# Mutating a helical binder against a DUF6152 family protein

The binder covers a mixed surface on a DUF6152 family protein from Microvirga: a greasy N-terminal stretch, loops bearing histidine and proline, and a helix where phenylalanine sits beside arginines. All structures and binding outcomes here are computed, and none is measured.

Target: MKYPLFGLFFSGALLTGGIAVAHHGWGSYDAARPISITSNVQRTSWENPHVTVVVSHQNKSWDAVLAPPFRMSARGLNPDLIKPGTPVQLEGYPSTRTDTEMRAERIIVGGKTYELR

Starting binder, 94 residues: LVREMKMVLREMFEAFKRGEDEEAKRLMRTFRRLARRLIRILRRLRRRLRRMKRAGADPRAVERLRRFIRKLEDTLEFMQQGFEMVKKAIRRRQ

Predicted complex (target, then binder):
């Protein structure tokens, strides 16, 4: 099987005008400005295309984009490990398009570090 | 499998563009079935990778399998993103 990286998502750009660039992988996050958030999970969404959590940071609610469910599971994570109330540390990068959004490349929870990338 | 999934996703997008939402939804169900198959394949490949590591297999062979798994995972992630975009667009039209 081949891995034609751009054909599919460039066709998808016609659906939402420019969305493929803005929401395409890690390129939508500012790697020059790493962010670390230590908080308790307020809400979890275990859905495709990415698992997300909501956390409080600097008196604001942040959306943290994690890995897809299949990768979360492969790394040993499940909904119970990141349920609301769970203390977590998220390390990643802030969105270049949406304030109070970040994407995590790792999550520290239950004393264990999980690589999400 | 991946070629088939890409084709289904493309057909979903085309059906959506034509306003054929029921056909697009049928193709969505097909895509979900194919995605579950790919996930099962990935689980088997990861088990094989673990077995090779435990057995002390040639590090180059271990790395080749690790990279192949990573390519499949990245491809699945891209296809799921495209799937969710079409799903969202259909919902907004309704």
């Amino acid at each position: 099987m081949k891995y034609p990286l751009f054909g599919l998502f460039f066709s998808g750009a016609l659906l939402t005008g420019g969305i493929a660039v803005a929401h395409h992988g890690w390129g939508s996050y500012d790697a020059a400005r790493p962010i670390s958030i230590t908080s308790n999970v307020q809400r979890t969404s275990w859905e495709n295309p990415h698992v997300t959590v909501v956390v409080s940071h600097q008196n604001k609610s942040w959306d943290a984009v994690l890995a897809p469910p299949f990768r979360m599971s492969a790394r040993g994570l499940n909904p119970d490990l990141i349920k609301p109330g769970t203390p977590v540390q998220l390390e990643g990068y802030p969105s270049t398009r949406t304030d109070t959004e970040m994407r995590a490349e790792r999550i520290i929870v239950g004393g264990k570090t999980y690589e999400l990338r | 499998l991946v070629r088939e999934m890409k084709m289904v996703l493309r057909e979903m997008f085309e059906a959506f563009k034509r306003g054929e939402d029921e056909e697009a939804k049928r193709l969505m169900r097909t895509f979900r079935r194919l995605a579950r198959r790919l996930i099962r394949i990935l689980r088997r490949l990861r088990r094989r990778l673990r077995r090779m590591k435990r057995a002390g297999a040639d590090p180059r062979a271990v790395e080749r399998l690790r990279r192949f798994i990573r390519k499949l995972e990245d491809t699945l992630e891209f296809m799921q993103q495209g799937f969710e975009m079409v799903k969202k667009a259909i919902r907004r039209r309704q």

Each round mutates the template, the best design so far. Mutated positions always belong to the binder.

## The target's histidine loops and their surroundings

Round 1 puts leucine in place of Phe78 and arginine in place of Gln81, both in helix 3. Phe78 rests on target Phe9 and His24, and Gln81 on target Pro49 and His50. Carrying both, the design is probably a far weaker binder than the template. The binder shifts: Leu78 meets target Phe6, while Arg81 keeps the old contacts and hydrogen-bonds to target His24. Lost aromatic packing or added positive charge may outweigh that bond.

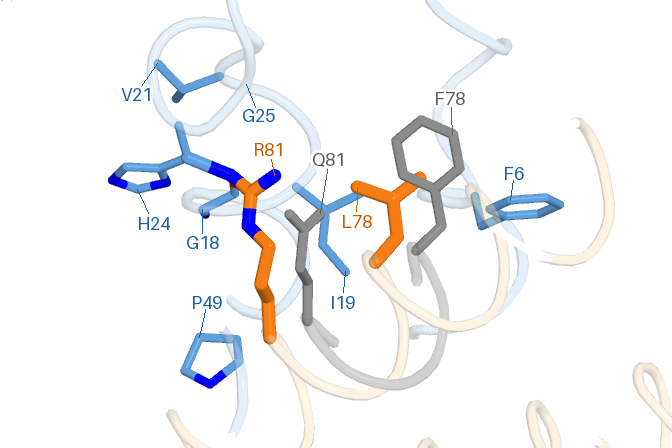
Leucine in place of Phe78 and arginine in place of Gln81 near target Phe6, His24 and Pro49, with old side chains gray, new ones orange and target residues blue. Here and below, any dashes link polar atoms that lie close in one sampled model; the text goes by what most predictions agree on, which may be fewer bonds.

Round 2 puts serine in place of Asp74, which salt-bridges to target Arg71, and leucine in place of Gln81, the neighbor of target Pro49 and His50. Once these are in the sequence, predicted affinity is much lower. No reliable placement emerges. Losing either the charge pair or the polar group beside the histidine could be responsible.

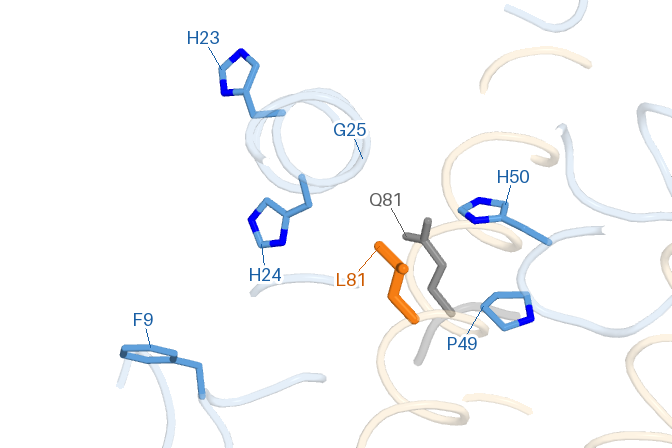
Leucine in place of Gln81, with target His24, Pro49 and His50.

Round 3 puts glutamine in place of Lys6, tyrosine in place of Arg46 and isoleucine in place of Phe78. Lys6 has no lasting contact, Arg46 in helix 2 touches target Ala74, and Phe78 meets target Phe9 and His24. With these, the binder likely ranks below the template. Gln6 stays free, Tyr46 keeps target Ala74, and Ile78 moves to target Val21. Binder Leu42 gains target Phe70, but binder Gln81 loses target Pro49. Losing the ring at 78 is again a suspect, though not isolated.

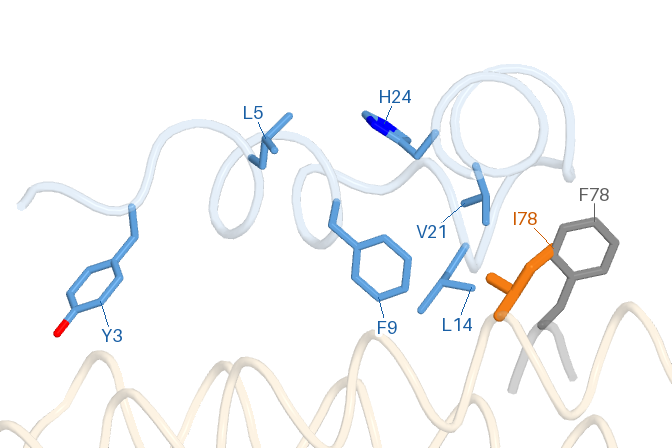
Isoleucine in place of Phe78, with target Phe9, Val21 and His24.

Round 4 puts isoleucine in place of Val2 and glycine in place of Leu9, helix 1 residues without steady target contacts. Predicted binding holds about level, and the template stays. Ile2 remains free, Gly9 grazes target Phe10, and the shifted binder picks up target Tyr3, Gly12 and Leu15. These extra contacts apparently bring no net benefit.

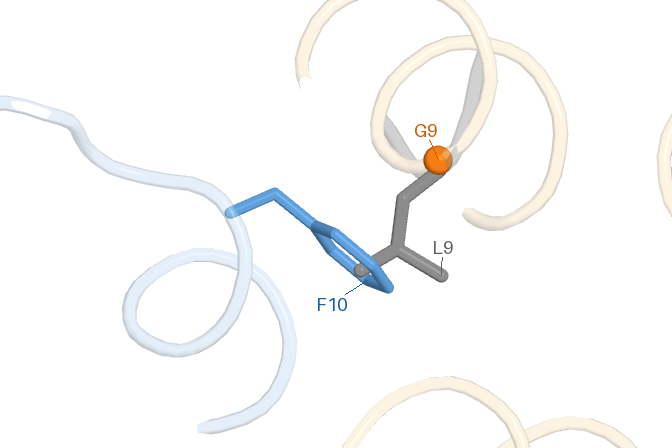
Glycine in place of Leu9 near target Phe10, with the old binder overlaid on the new pose.

Round 5 puts leucine in place of Glu84, which lies against target Asn48 and Pro49. Bearing this substitution, the binder is expected to bind far less strongly. Its position becomes uncertain. Since nothing else changes, glutamate seems important here, perhaps because this loop edge suits a polar, acidic tip better than a branched hydrocarbon.

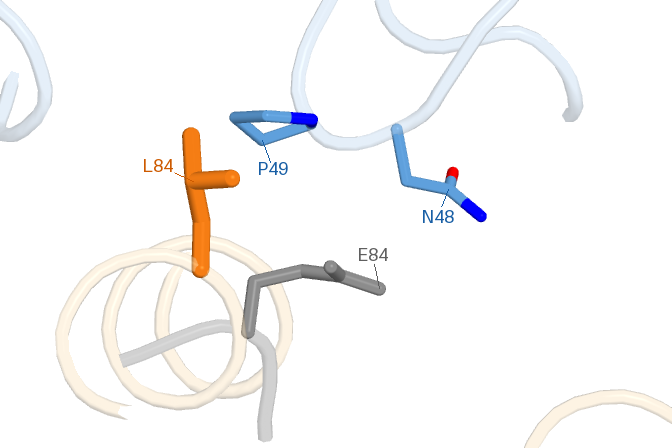
Leucine in place of Glu84, with target Asn48 and Pro49.

## Helix 1 and the target's arginine patch

Round 6 puts tyrosine in place of Lys6, leucine in place of Phe16 and glutamate in place of Arg70. Lys6 is free, Phe16 touches target Leu15, and Arg70 sits near the like charges of target Arg71 and Arg75. Carrying all three, the binder is probably much weaker than the template. Tyr6 reaches target Phe10, while Leu16 and Glu70 hold nothing steadily. Binder Glu73 gains salt bridges to both target arginines, so the lost Phe16 contact or the shifted pose may outweigh better charge pairing.

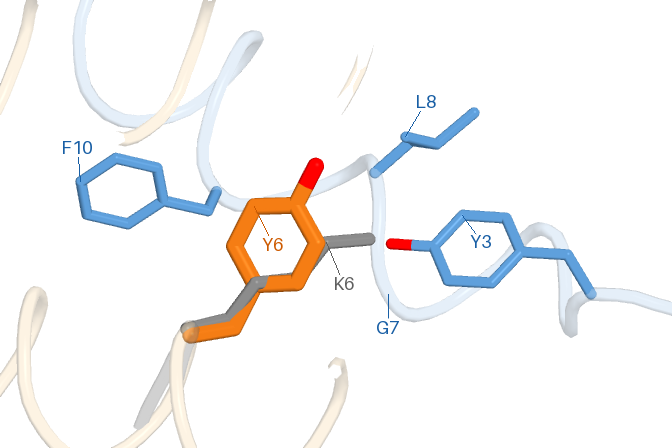
Tyrosine in place of Lys6 near target Tyr3, Leu8 and Phe10, with the old binder overlaid on the new pose.

Round 7 puts tryptophan in place of Arg70, the residue near target Arg71 and Arg75. Once it is in the sequence, computed affinity is lower. The binder docks differently, with Trp70 against target Trp26, Ala31, Tyr93 and Arg117. The large ring may favor another patch at the expense of the original interface.

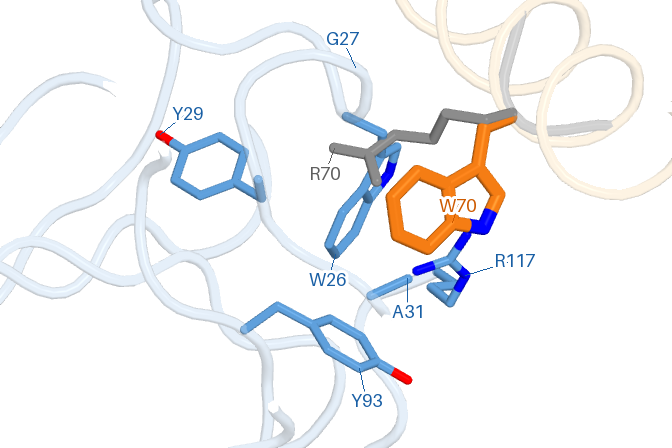
Tryptophan in place of Arg70 near target Trp26, Ala31, Tyr93 and Arg117, with the old binder overlaid on the new pose.

Round 8 puts glutamine alone in place of Lys6, which has no steady partner. With it, the binder likely ranks alongside the template, which is retained. Gln6 is also free, and a shift takes binder Arg70 away from target Arg71. This points to the mutations at 46 or 78 as the cost in round 3.

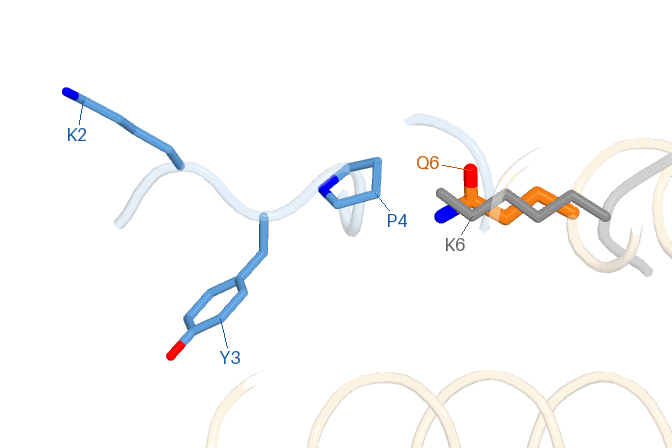
Glutamine in place of Lys6, with target Lys2, Tyr3 and Pro4.

Round 9 puts proline in place of Asp74, the partner of target Arg71. Predicted binding worsens sharply, and no dependable pose is found. Proline removes the salt bridge, as serine does in round 2, and may also distort helix 3.

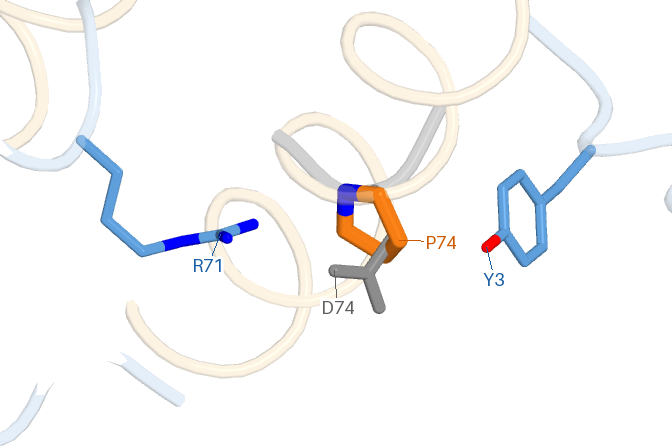
Proline in place of Asp74 near target Tyr3 and Arg71, with the variant overlaid on the earlier pose.

## Along helix 3 and across to helix 1

Round 10 puts tyrosine in place of Phe68, which has no steady target contact, and glutamate in place of Gln81, against target Pro49 and His50. Bearing both, the binder is predicted to bind more strongly and becomes the template. Tyr68 stays free, Glu81 keeps both contacts, and a shift brings binder Met85 onto target Phe9. Unlike arginine or leucine, glutamate preserves glutamine's shape and adds an acid beside the histidine. That may help, though Tyr68 could also contribute.

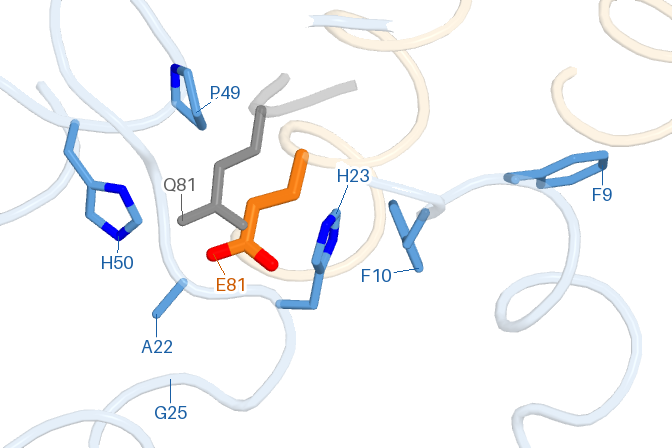
Glutamate in place of Gln81, with target Phe9, Pro49 and His50.

Round 11 puts tyrosine in place of Phe13, isoleucine in place of Gln80 and serine in place of Gly82. The old residues make only glancing contacts: Phe13 with target Leu8, Gln80 with target Asn48, Pro49, Pro68 and Phe70, and Gly82 with target Phe10. Carrying these, the design is probably a stronger binder, and it takes over as template. Tyr13 has no steady partner and Ser82 still brushes target Phe10. Ile80 settles against target Asn48, Pro49 and Phe70, and binder Glu81 gains a hydrogen bond to target His50. Firmer nonpolar packing at 80 is a plausible cause, but is not tested alone.

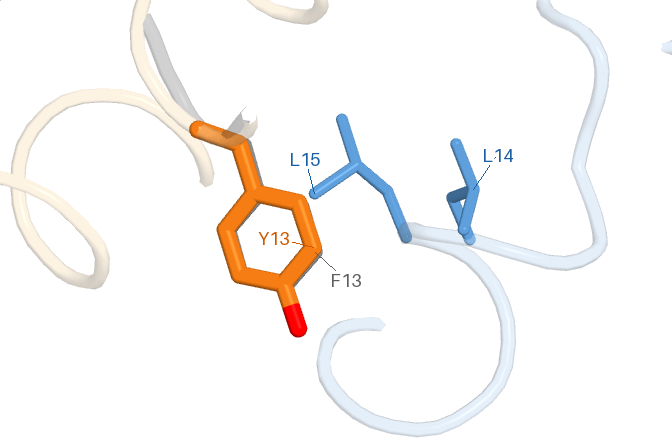
Tyrosine in place of Phe13 near target Leu14 and Leu15, with the old binder overlaid on the new pose.

Round 12 puts isoleucine in place of Thr75 and arginine in place of Lys88, neither in steady contact with the target. Once they are in, predicted affinity is essentially unchanged, and the template stays. Neither new side chain finds a partner, which probably explains the indifference.

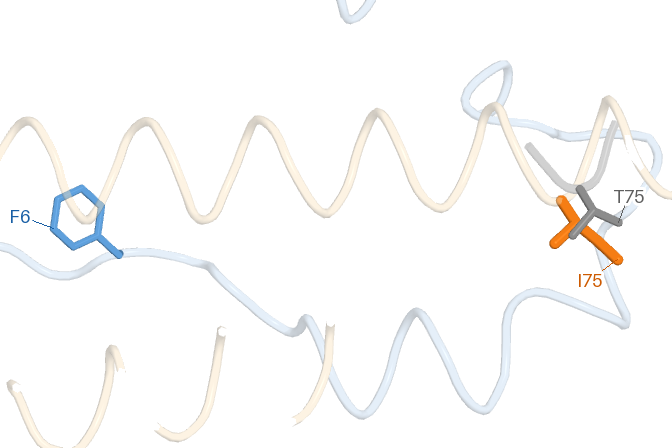
Isoleucine in place of Thr75, with target Phe6.

Round 13 puts arginine in place of both Lys17 and Lys88, which lack lasting contacts. With these, the binder likely ranks level with the template, and neither is kept. Arg17 stays free and Arg88 only skims target Ala22. Swapping like charges at the periphery seems to matter little.

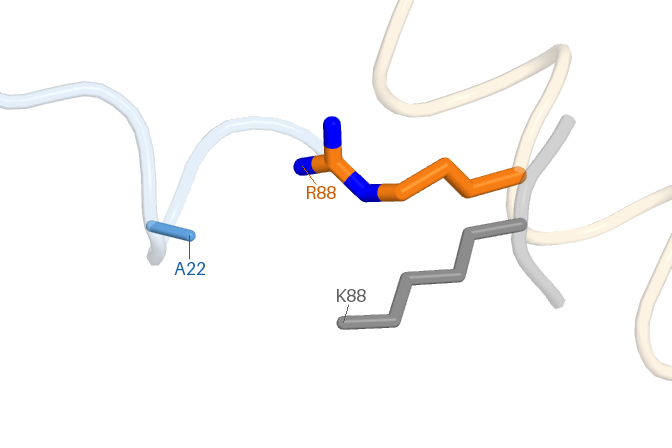
Arginine in place of Lys88, with target Ala22.

## Around target Phe70 and Arg71

Round 14 puts leucine in place of Arg70, which sits near the positive charge of target Arg71. Predicted binding improves, making this the template. Leu70 lightly touches target Arg71, Arg75 and Arg117, and binder Glu73 gains a salt bridge to target Arg71. Leucine probably relieves repulsion without drawing the binder elsewhere, as tryptophan appears to. Glutamate also removes the repulsion in round 6, but two other mutations cloud that result.

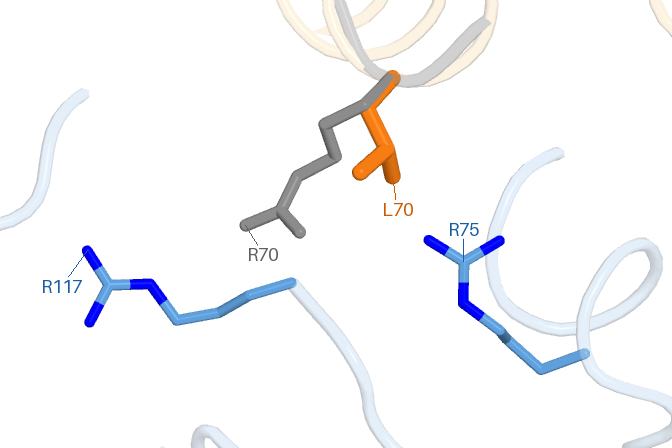
Leucine in place of Arg70 near target Arg75 and Arg117, with the old binder overlaid on the new pose.

Round 15 puts tyrosine in place of each of Glu73, Leu76 and Met85. Glu73 salt-bridges to target Arg71 and Arg75, both Glu73 and Leu76 lean on target Phe70, and Met85 touches target Ile19. Bearing these substitutions, the binder is expected to bind much less strongly. No trustworthy arrangement emerges, possibly because the salt bridges vanish or the rings crowd the interface.

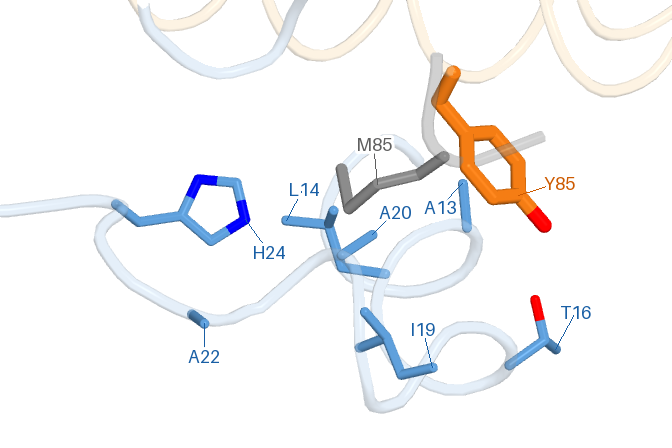
Tyrosine in place of Met85, with target Leu14, Ile19 and His24.

Round 16 puts glutamate in place of Lys6, histidine in place of Glu73 and lysine in place of Glu84. Lys6 is free, Glu73 meets target Phe70, Arg71 and Arg75, and Glu84 meets target Asn48 and Pro49. Carrying these, the binder is probably far weaker than the template. Its placement is unresolved. Losing two interface acids is a likely cause, consistent with rounds 5 and 15.

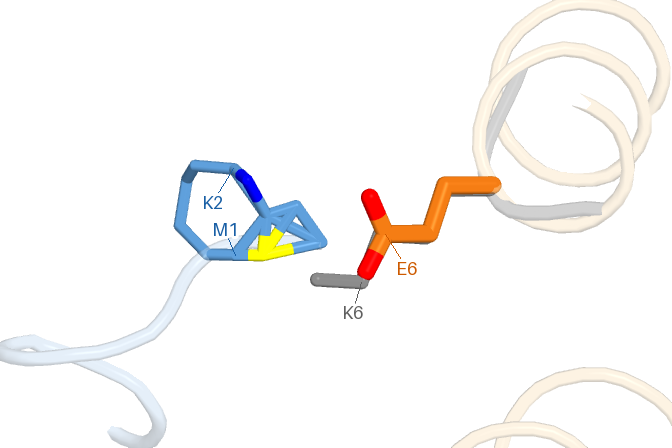
Glutamate in place of Lys6 near target Met1 and Lys2, with the variant overlaid on the earlier pose.

## The whole interface

The best design comes from round 14 and carries Tyr13, Tyr68, Leu70, Ile80, Glu81 and Ser82. It is predicted to bind far better than the starting design, with a confidently modelled interface.

Final binder: LVREMKMVLREMYEAFKRGEDEEAKRLMRTFRRLARRLIRILRRLRRRLRRMKRAGADPRAVERLRRYILKLEDTLEFMIESFEMVKKAIRRRQ

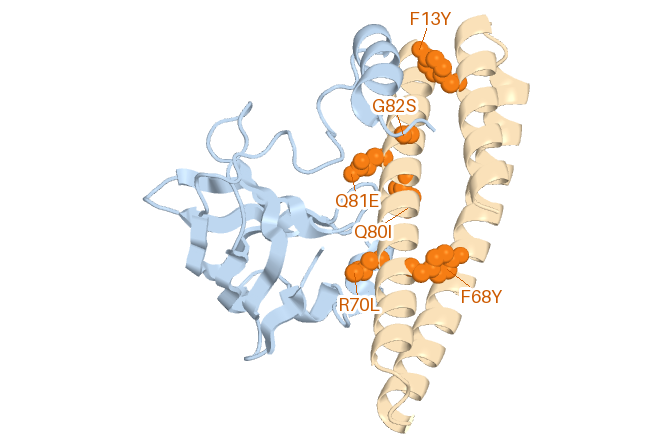
The final complex, with the target pale blue, the binder pale orange and side chains that differ from the start as orange spheres.

The predictions favor a binder whose helix 3 brings acids to the target's arginines. Binder Glu73 pairs with target Arg71 and Arg75, Asp74 with target Arg71, and Glu77 with target Arg71 and Arg103. Further along, binder Glu81 hydrogen-bonds to target His50, and Glu84 lies against target Asn48 and Pro49.

Nonpolar packing completes the interface. Binder Ile39, Leu76 and Ile80 surround target Phe70, the ring of binder Phe78 meets target Phe6 and Phe10, and binder Met85 touches target Ile19. At binder position 70, leucine is favored over arginine or tryptophan.

The predictions argue against replacing the acids at 74 and 84 and against proline within helix 3. Less certainly, since other mutations accompany them, they disfavor losing Glu73, trading Phe78 for an aliphatic residue, and placing arginine or leucine at 81.